# Fitting a nanobody to a mixed surface on a DUF6088 protein

A surface that combines hydrocarbon with charge poses an awkward chemical problem. Nonpolar side chains favor being covered, while charged and polar groups need new partners for the water they give up. The target here, a DUF6088 family protein from unclassified Neochlamydia, presents both kinds: leucines and isoleucines on helices, and arginines and an aspartate on a nearby strand. All structures and binding outcomes below come from computational prediction, and none has been measured in an assay.

Target sequence, possibly one domain of the protein: MRQSIEIAVKNRIIEQGRGWCFTPMHFSDLGSDTSIRKSLSQLQKQNIIRRLDQGVYDYPKIHDLLSTLPPRFE

Starting nanobody: QVQLVETGGGLVQAGGSLRLSCAASGNIANAQVLGWYRQAPGKQRELVAAILPLGDTYYADSVQGRFTISRDNAKNAVYLQMNSLTPEDTAVYFCNARFGGDYDYDPPTDYWGQGTQVTVSS

Predicted complex (target, then binder):
């Protein structure tokens, strides 16, 4: 059975671990540039990865996701 | 647009349990983080538990092993099971849903509930 490119991209991201910053080039062995970029877009829409800039993503550390807006008591 | 409403708070004896529920009026299935915070009198609001899209969870050290966060996407809800409660758990508990921003200058957006009081008597 062929593994979908999105699943293969996601599995590599999980294998590399939270904190990894990457571009489509890090997946060039898995498929065409177009299919890789589409896969990354879909994973970003699911909030599994963040897009940091055009063509640059990360698999965020939990701390980085949780640290930005502590509630403020007044 | 998301509105969150917490229920399940109340008065409970030390050693007891409560289950908090957070119902959402908007879709929270793709929230970047779903979480529970608490605020005790005179203290800053602190993160208690969080759940991420792939099912990863986080717990504050003070509640690890006693509290369990879960979600039900069909009911568009998130829950906090609180066991072995102590008076130190007394606080207003708030549900939070965070949606991620984008590099195109969309900052992250947080939605908060109004809170539910949990009081643990000795």
């Amino acid at each position: 059975m062929r593994q979908s490119i999105e699943i293969a991209v996601k599995n590599r991201i999980i294998e590399q671990g939270r904190g990894w910053c990457f571009t489509p080039m890090h997946f060039s062995d898995l498929g065409s540039d177009t299919s890789i970029r589409k896969s990354l877009s879909q994973l970003q829409k699911q909030n599994i990865i963040r897009r940091l800039d055009q063509g640059v993503y990360d698999y965020p550390k939990i701390h980085d996701l949780l640290s930005t807006l502590p509630p403020r008591f007044e | 647009q998301v509105q969150l409403v917490e229920t399940g708070g109340g008065l409970v004896q030390a050693g007891g349990s409560l289950r908090l529920s957070c119902a959402a009026s908007g879709n929270i299935a793709n929230a970047q983080v779903l979480g529970w915070y608490r605020q005790a009198p005179g203290k800053q609001r602190e993160l208690v538990a969080a759940i991420l899209p792939l099912g990863d969870t986080y717990y504050a050290d003070s509640v690890q092993g006693r509290f369990t966060i879960s979600r039900d996407n069909a009911k568009n809800a998130v829950y906090l099971q609180m066991n072995s409660l102590t008076p130190e758990d007394t606080a207003v508990y708030f549900c939070n849903a965070r949606f991620g921003g984008d590099y195109d200058y969309d900052p992250p957006t947080d939605y908060w509930g109004q809170g539910t009081q949990v009081t643990v008597s000795s």

Residues are numbered sequentially along each chain, without an antibody numbering scheme. Each variant adds one mutation to the reference, the best design so far, and is compared with it. CDR1, CDR2 and CDR3 are the nanobody's binding loops.

## CDR2 and the target's helices

The first variant changes binder aspartate 56 to glutamate, at a CDR2 position that forms a salt bridge with target Arg18. The mutation is predicted to be tolerated, with no gain, so the starting design remains the reference. Glu56 makes the same salt bridge, suggesting that two flexible, oppositely charged partners can accommodate an extra methylene group.

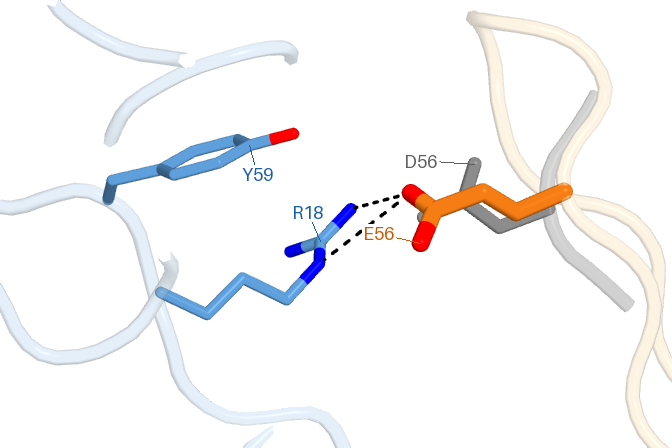
Aspartate 56 to glutamate near target Arg18 and Tyr59, with the old side chain in gray, the new one in orange and target residues in blue. Here and below, any dashes link polar atoms that lie close in one sampled model; some don't hold up in repeat predictions, and the text doesn't count them.

Nearby in CDR2, binder Tyr58 rests against target Leu66. Changing tyrosine 58 to histidine leaves the design about level in silico, and the reference stands. The smaller ring touches both Ile62 and Leu66 of the target, so tyrosine's particular size and hydroxyl appear dispensable.

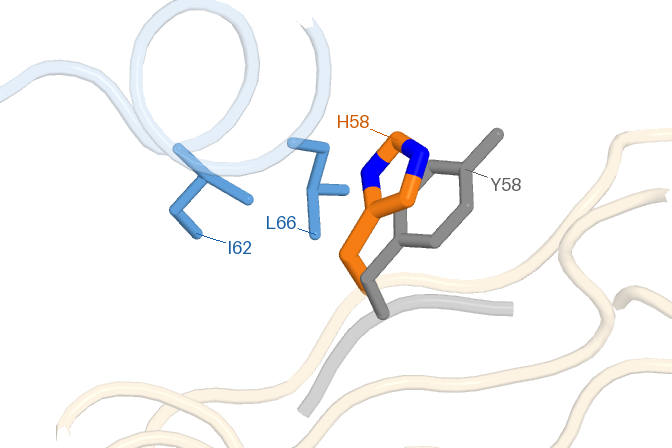
Tyrosine 58 to histidine, beside target Ile62 and Leu66.

Mutating tyrosine 58 to lysine replaces that ring on target Leu66 with a flexible, charged chain. This too is predicted to be tolerated, and is not kept. Lys58 reaches target Ile62 and Leu66, while binder Tyr103 loses touch with target Leu52. Lysine's methylene groups probably supply the nonpolar surface, leaving its charged tip free to face water.

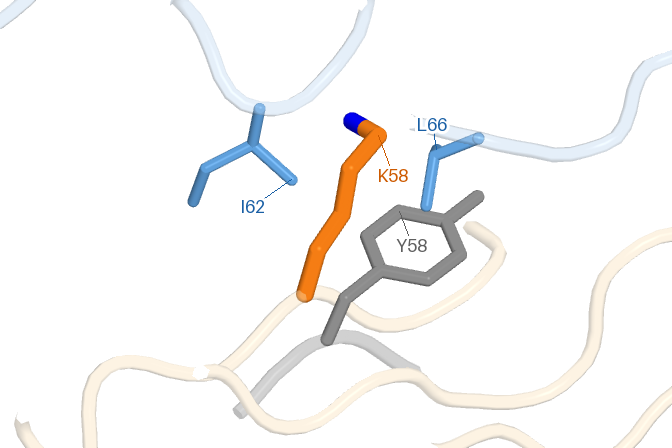
Tyrosine 58 to lysine, with target Ile62 and Leu66.

Binder Leu54, also in CDR2, nestles against target Ile14 and Ile48. The variant with leucine 54 to glutamine underperforms in silico. The complex no longer has a reliably predicted arrangement, so no new contacts can be assigned. Glutamine is close to leucine in size, but its amide would plausibly find no hydrogen-bond partner between isoleucines.

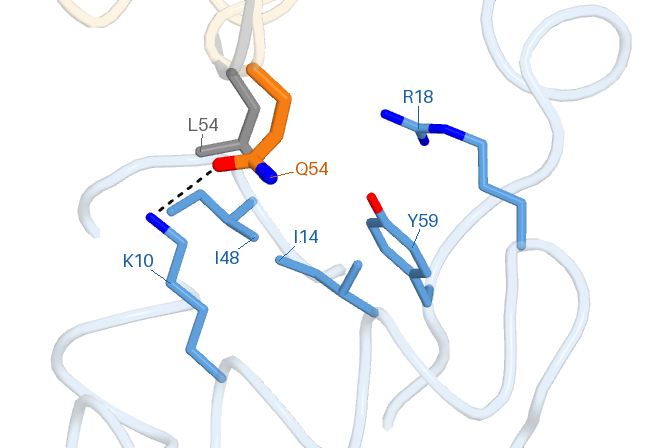
Leucine 54 to glutamine, amid target Lys10, Ile14, Arg18, Ile48 and Tyr59.

Leucine 54 to arginine offers the same target isoleucines a long, positively charged side chain. The predicted effect is severely damaging, and again the nanobody cannot be placed with confidence. A likely cause is the cost of stripping water from a charge, perhaps compounded by the target's own Lys10 and Arg18.

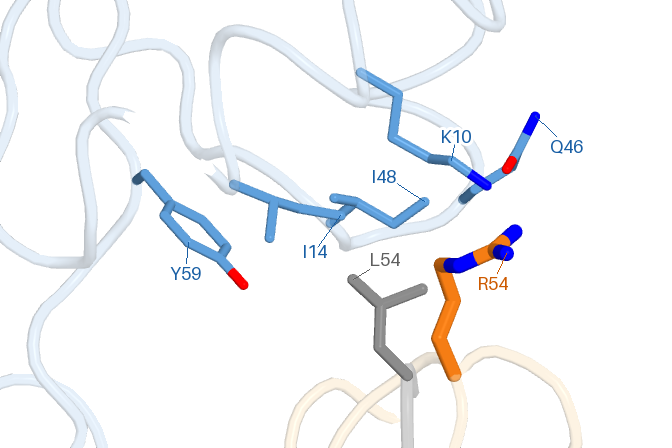
Leucine 54 to arginine, shown with target Lys10, Ile14, Gln46, Ile48 and Tyr59.

With leucine 54 to tyrosine, an aromatic ring takes over from the branched chain on target Ile14 and Ile48. This variant also underperforms in silico, with an uncertain binding geometry. Taken together, these substitutions suggest that the spot selects for compact shape as well as nonpolar character. Leu54 stays.

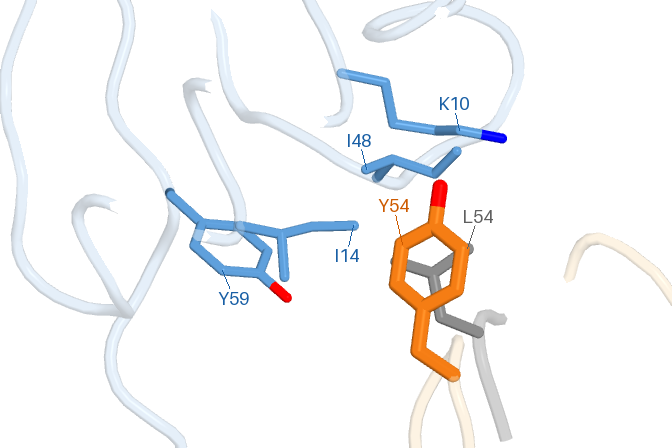
Leucine 54 to tyrosine, near target Lys10, Ile14, Ile48 and Tyr59.

## CDR3 and the charged strand

Binder Thr109 lies in CDR3 and has no persistent contact with the target. Threonine 109 to isoleucine is predicted to be advantageous, and this variant becomes the reference.

Ile109 makes no lasting contact either, but other parts of the loop change partners. The backbone of binder Gly101 now hydrogen-bonds to target Gln44, and binder Asp104 lies against target Arg50 while forming a backbone-to-backbone hydrogen bond with target Arg51. In exchange, binder Asp102 gives up its salt bridge to Arg51, and binder Tyr103 leaves target Leu52. Isoleucine may favor a different loop conformation, although the contacts do not reveal how.

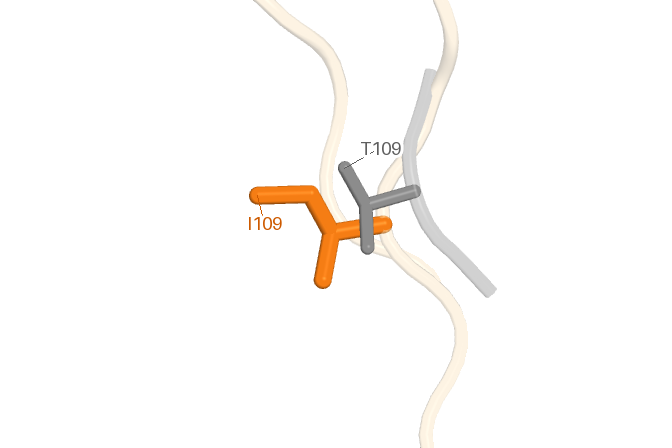
Threonine 109 to isoleucine, with no target residue close enough to be drawn.

In this reference, binder Tyr103 in CDR3 lies against target Arg51 and Asp53. Changing tyrosine 103 to leucine proves damaging in the prediction. Leu103 contacts target Arg50 and Leu52 instead, and the newly acquired interactions of binder Gly101 and Asp104 vanish. The Asp102 salt bridge returns, but binder Asp104 ends up near the like charge of target Asp53. A flat ring may be needed to hold the loop in position along the strand.

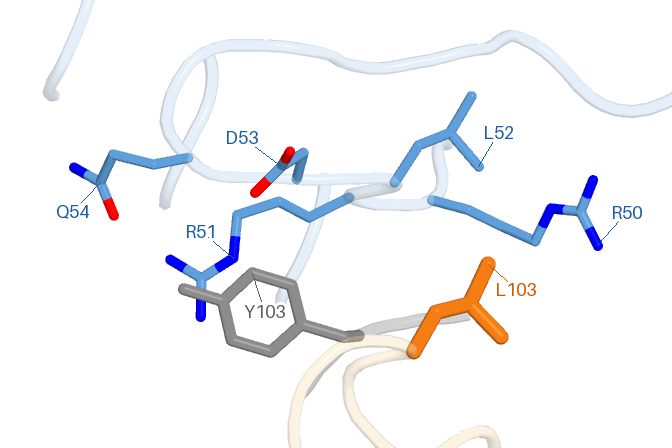
Tyrosine 103 to leucine, along target Arg50, Arg51, Leu52, Asp53 and Gln54.

## Around the nonpolar patch

Binder Pro53 in CDR2 only grazes target Gln46, Asn47 and Ile48. For proline 53 to leucine, the prediction is strongly damaging, and no dependable model of the complex emerges. Such light contacts hardly explain so large a loss. Proline restricts the backbone and may shape the turn that presents binder Leu54, or leucine may simply be too bulky here.

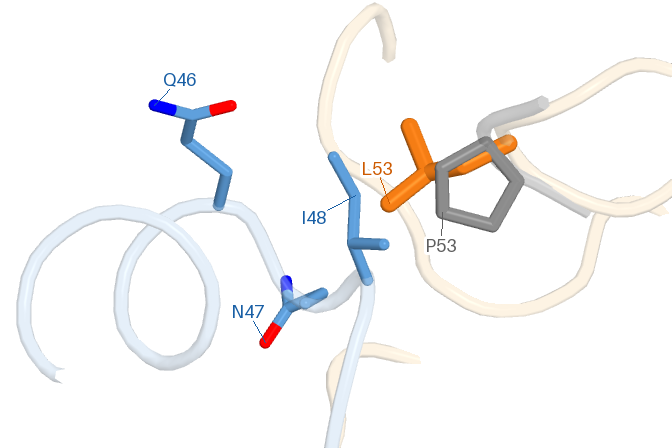
Proline 53 to leucine, next to target Gln46, Asn47 and Ile48.

In CDR1, binder Val33 touches target Leu66 in the current reference. Shortening valine 33 to alanine yields a variant that underperforms in silico. Ala33 has no consistent contact with the target, so losing valine's methyl groups probably leaves the nonpolar patch less well covered.

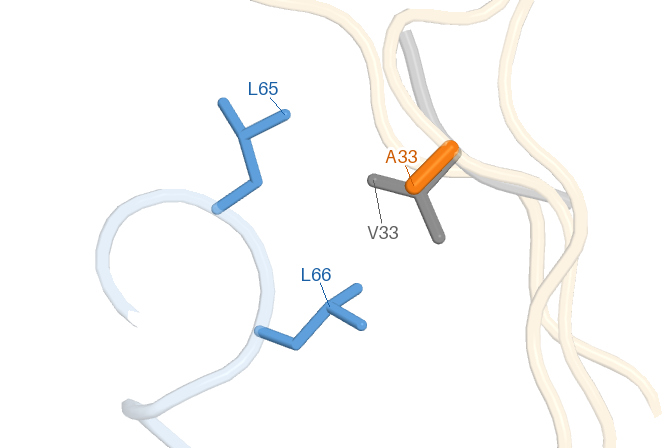
Valine 33 to alanine, facing target Leu65 and Leu66.

Tyrosine 58 to isoleucine returns to the binder ring that meets target Leu66, now with Ile109 present. The mutation is predicted to be damaging. Ile58 touches target Ile62 but misses Leu66. Binder Leu54 also loses target Tyr59, binder Asp56 loses target Ile62, and the Gly101 hydrogen bond disappears, although the Asp102 salt bridge returns. Histidine and lysine both retain Leu66, albeit in the earlier reference, so reach may matter more here than hydrophobicity alone.

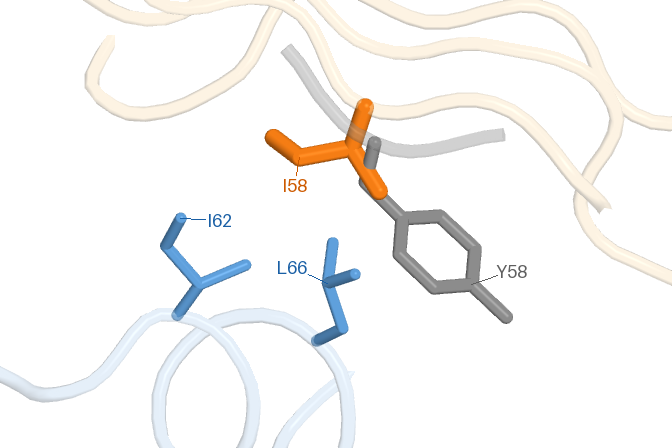
Tyrosine 58 to isoleucine, beside target Ile62 and Leu66.

## Along Arg50 to Asp53 of the target

Tyrosine 103 to histidine puts a smaller, more polar ring where the binder meets target Arg51 and Asp53. In silico, it underperforms the reference. His103 holds no stable contact, and binder Gly101 and Asp104 lose their links to target Gln44, Arg50 and Arg51. Aromaticity alone seems insufficient, perhaps because this ring offers too little nonpolar surface.

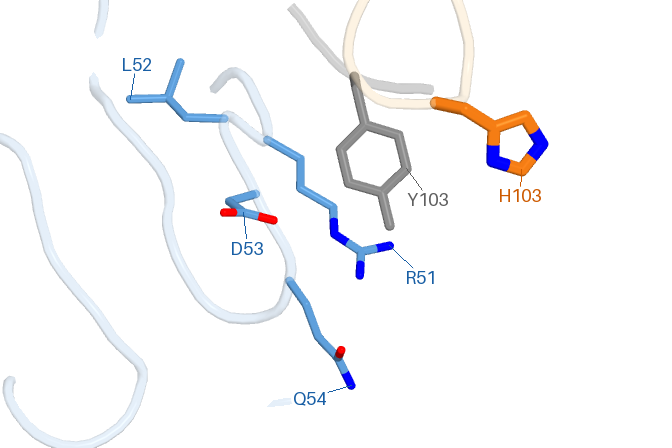
Tyrosine 103 to histidine, with target Arg51, Leu52, Asp53 and Gln54.

Another variant changes tyrosine 103 to arginine, placing a positive charge at the binder position that touches target Arg51 and Asp53. The predicted result is damaging. Arg103 forms no salt bridge with Asp53, and instead touches target Leu52 and approaches the positive charge of target Arg50. Repulsion may contribute, but the same Gly101 and Asp104 interactions disappear as with leucine and histidine, pointing to a shared failure to seat the loop.

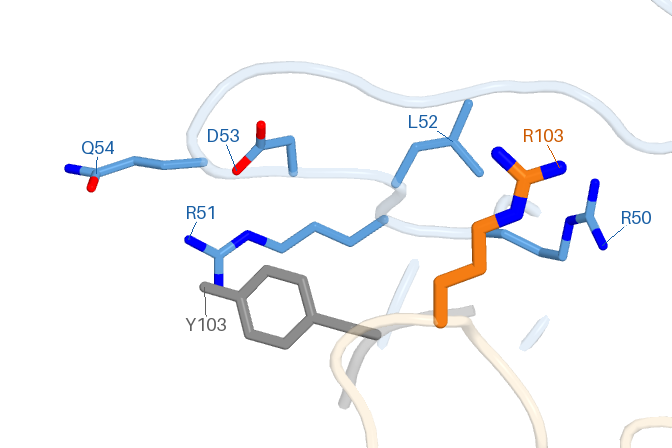
Tyrosine 103 to arginine, along target Arg50, Arg51, Leu52, Asp53 and Gln54.

The neighboring binder residue, Asp104, contacts target Arg50 and Leu52 and pairs its backbone with that of target Arg51. Aspartate 104 to tyrosine outperforms the reference in silico and takes its place, with Ile109 carried along. Tyr104 keeps the same partners and the backbone hydrogen bond, so the contacts alone do not explain the gain. Plausibly, a broad ring covers leucine and the hydrocarbon stem of arginine better than a carboxylate, which forms no salt bridge here.

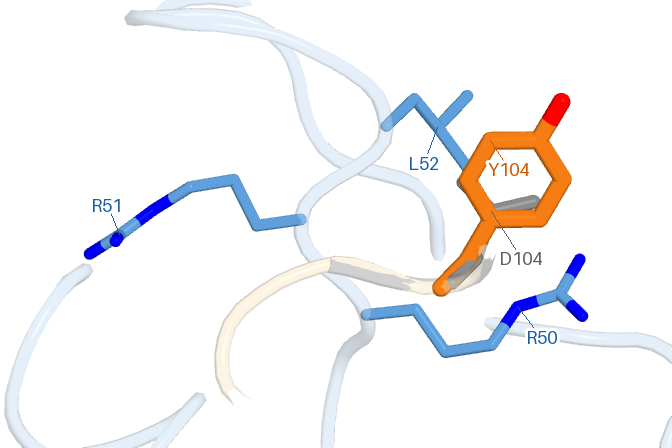
Aspartate 104 to tyrosine, against target Arg50, Arg51 and Leu52.

With Tyr104 in place, tyrosine 103 to phenylalanine removes only the hydroxyl from the binder ring on target Arg51 and Asp53. The change is predicted to be tolerated, and the reference keeps Tyr103. Phe103 preserves both contacts, though binder Arg98 loses a hydrogen bond to the backbone of target Thr68. Set against leucine, histidine and arginine, this suggests that the six-membered ring is the useful feature.

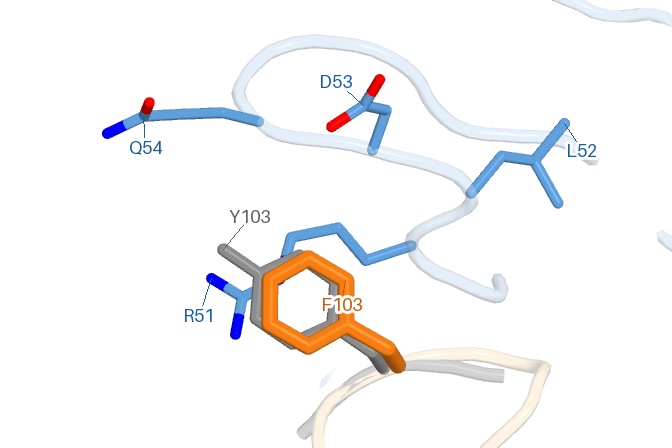
Tyrosine 103 to phenylalanine, with target Arg51, Leu52, Asp53 and Gln54.

## The helix face and the CDR3 backbone

The binder's own Leu52, in CDR2, sits against target Ile62 and Leu65. Enlarging leucine 52 to phenylalanine is predicted to be advantageous, and the mutation joins Ile109 and Tyr104 in a new reference.

Phe52 spans target Ile62, Leu65 and Leu66. Binder Pro53 now settles against target Ile48, and the backbone of binder Asp102 hydrogen-bonds to target Arg51, while binder Asp56 loses contact with target Ile62. The larger ring probably fills space over the helix that leucine leaves open.

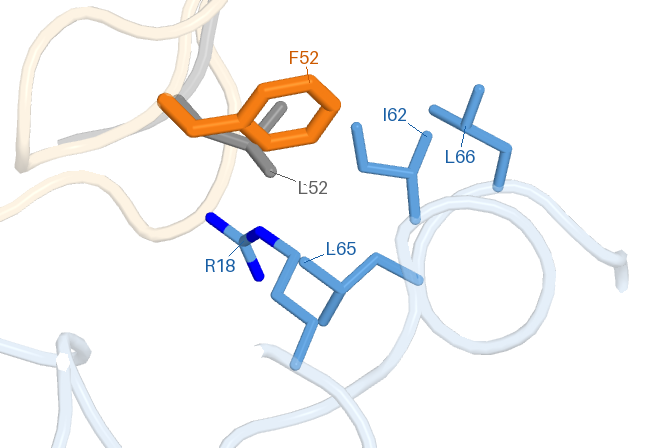
Leucine 52 to phenylalanine, near target Arg18, Ile62, Leu65 and Leu66.

Binder Pro108 in CDR3 has no sustained contact with the target. The variant carrying proline 108 to glycine underperforms in silico and is set aside. Gly108 likewise makes no steady contact, yet the nanobody shifts on the target. Binder Asn30 loses target Gln46 and Asn47, and binder Gln32 trades its packing against Asn47 for a hydrogen bond to that residue's backbone. Binder Phe52 and Asp56 pick up target Arg18 and Ile14, respectively. Replacing the most constrained residue with the most flexible may loosen a loop that helps orient the whole binder.

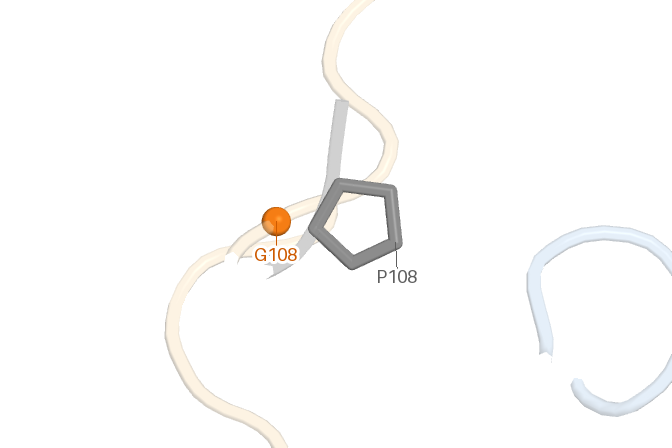
Proline 108 to glycine, with the old binder laid onto the new pose and no target residue near enough to be drawn.

## What this target wants from a binder

The best design combines threonine 109 to isoleucine, aspartate 104 to tyrosine and leucine 52 to phenylalanine. It far outperforms the starting nanobody in silico, and its interface is predicted with confidence.

Its sequence: QVQLVETGGGLVQAGGSLRLSCAASGNIANAQVLGWYRQAPGKQRELVAAIFPLGDTYYADSVQGRFTISRDNAKNAVYLQMNSLTPEDTAVYFCNARFGGDYYYDPPIDYWGQGTQVTVSS

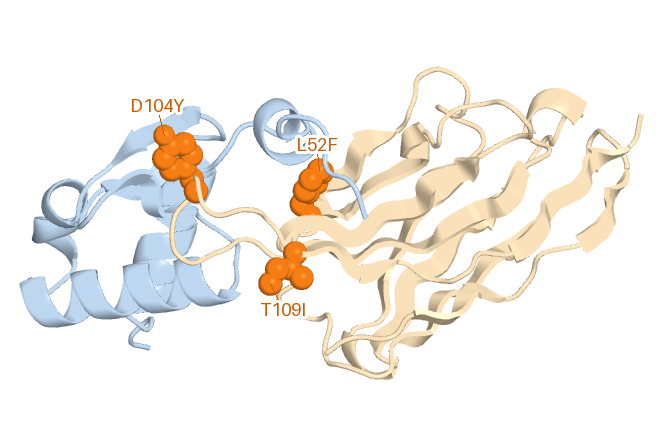
The whole final complex, with the target in pale blue, the binder in pale orange and the side chains that differ from the start as orange spheres.

The predictions favor broad nonpolar coverage of target Ile62, Leu65 and Leu66. Binder Phe52 spans this patch, supported by Gln32, framework Leu47 and a side chain at position 58 that reaches Leu66. Valine is preferred to alanine at binder position 33. Against target Ile14, Ile48 and Tyr59, the favored residue is the compact, aliphatic Leu54, preceded by Pro53. At binder position 56, either acidic residue can pair with target Arg18.

Along the charged strand, the predictions favor aromatic rings and backbone hydrogen bonds: tyrosine or phenylalanine at binder position 103 over target Arg51 and Asp53, and tyrosine at 104 over target Arg50 and Leu52. The binder backbone at Asn30 and from Gly100 to Asp102 adds hydrogen bonds to target Gln44, Asn47 and Arg51. Binder Pro108 and Ile109 are favored despite having no steady target contact, probably because they shape CDR3.

The changes to avoid, on these predictions, are polar, charged or bulky replacements for binder Leu54, isoleucine at 58, loss of the six-membered ring at 103, and removal of the proline at 53 or 108.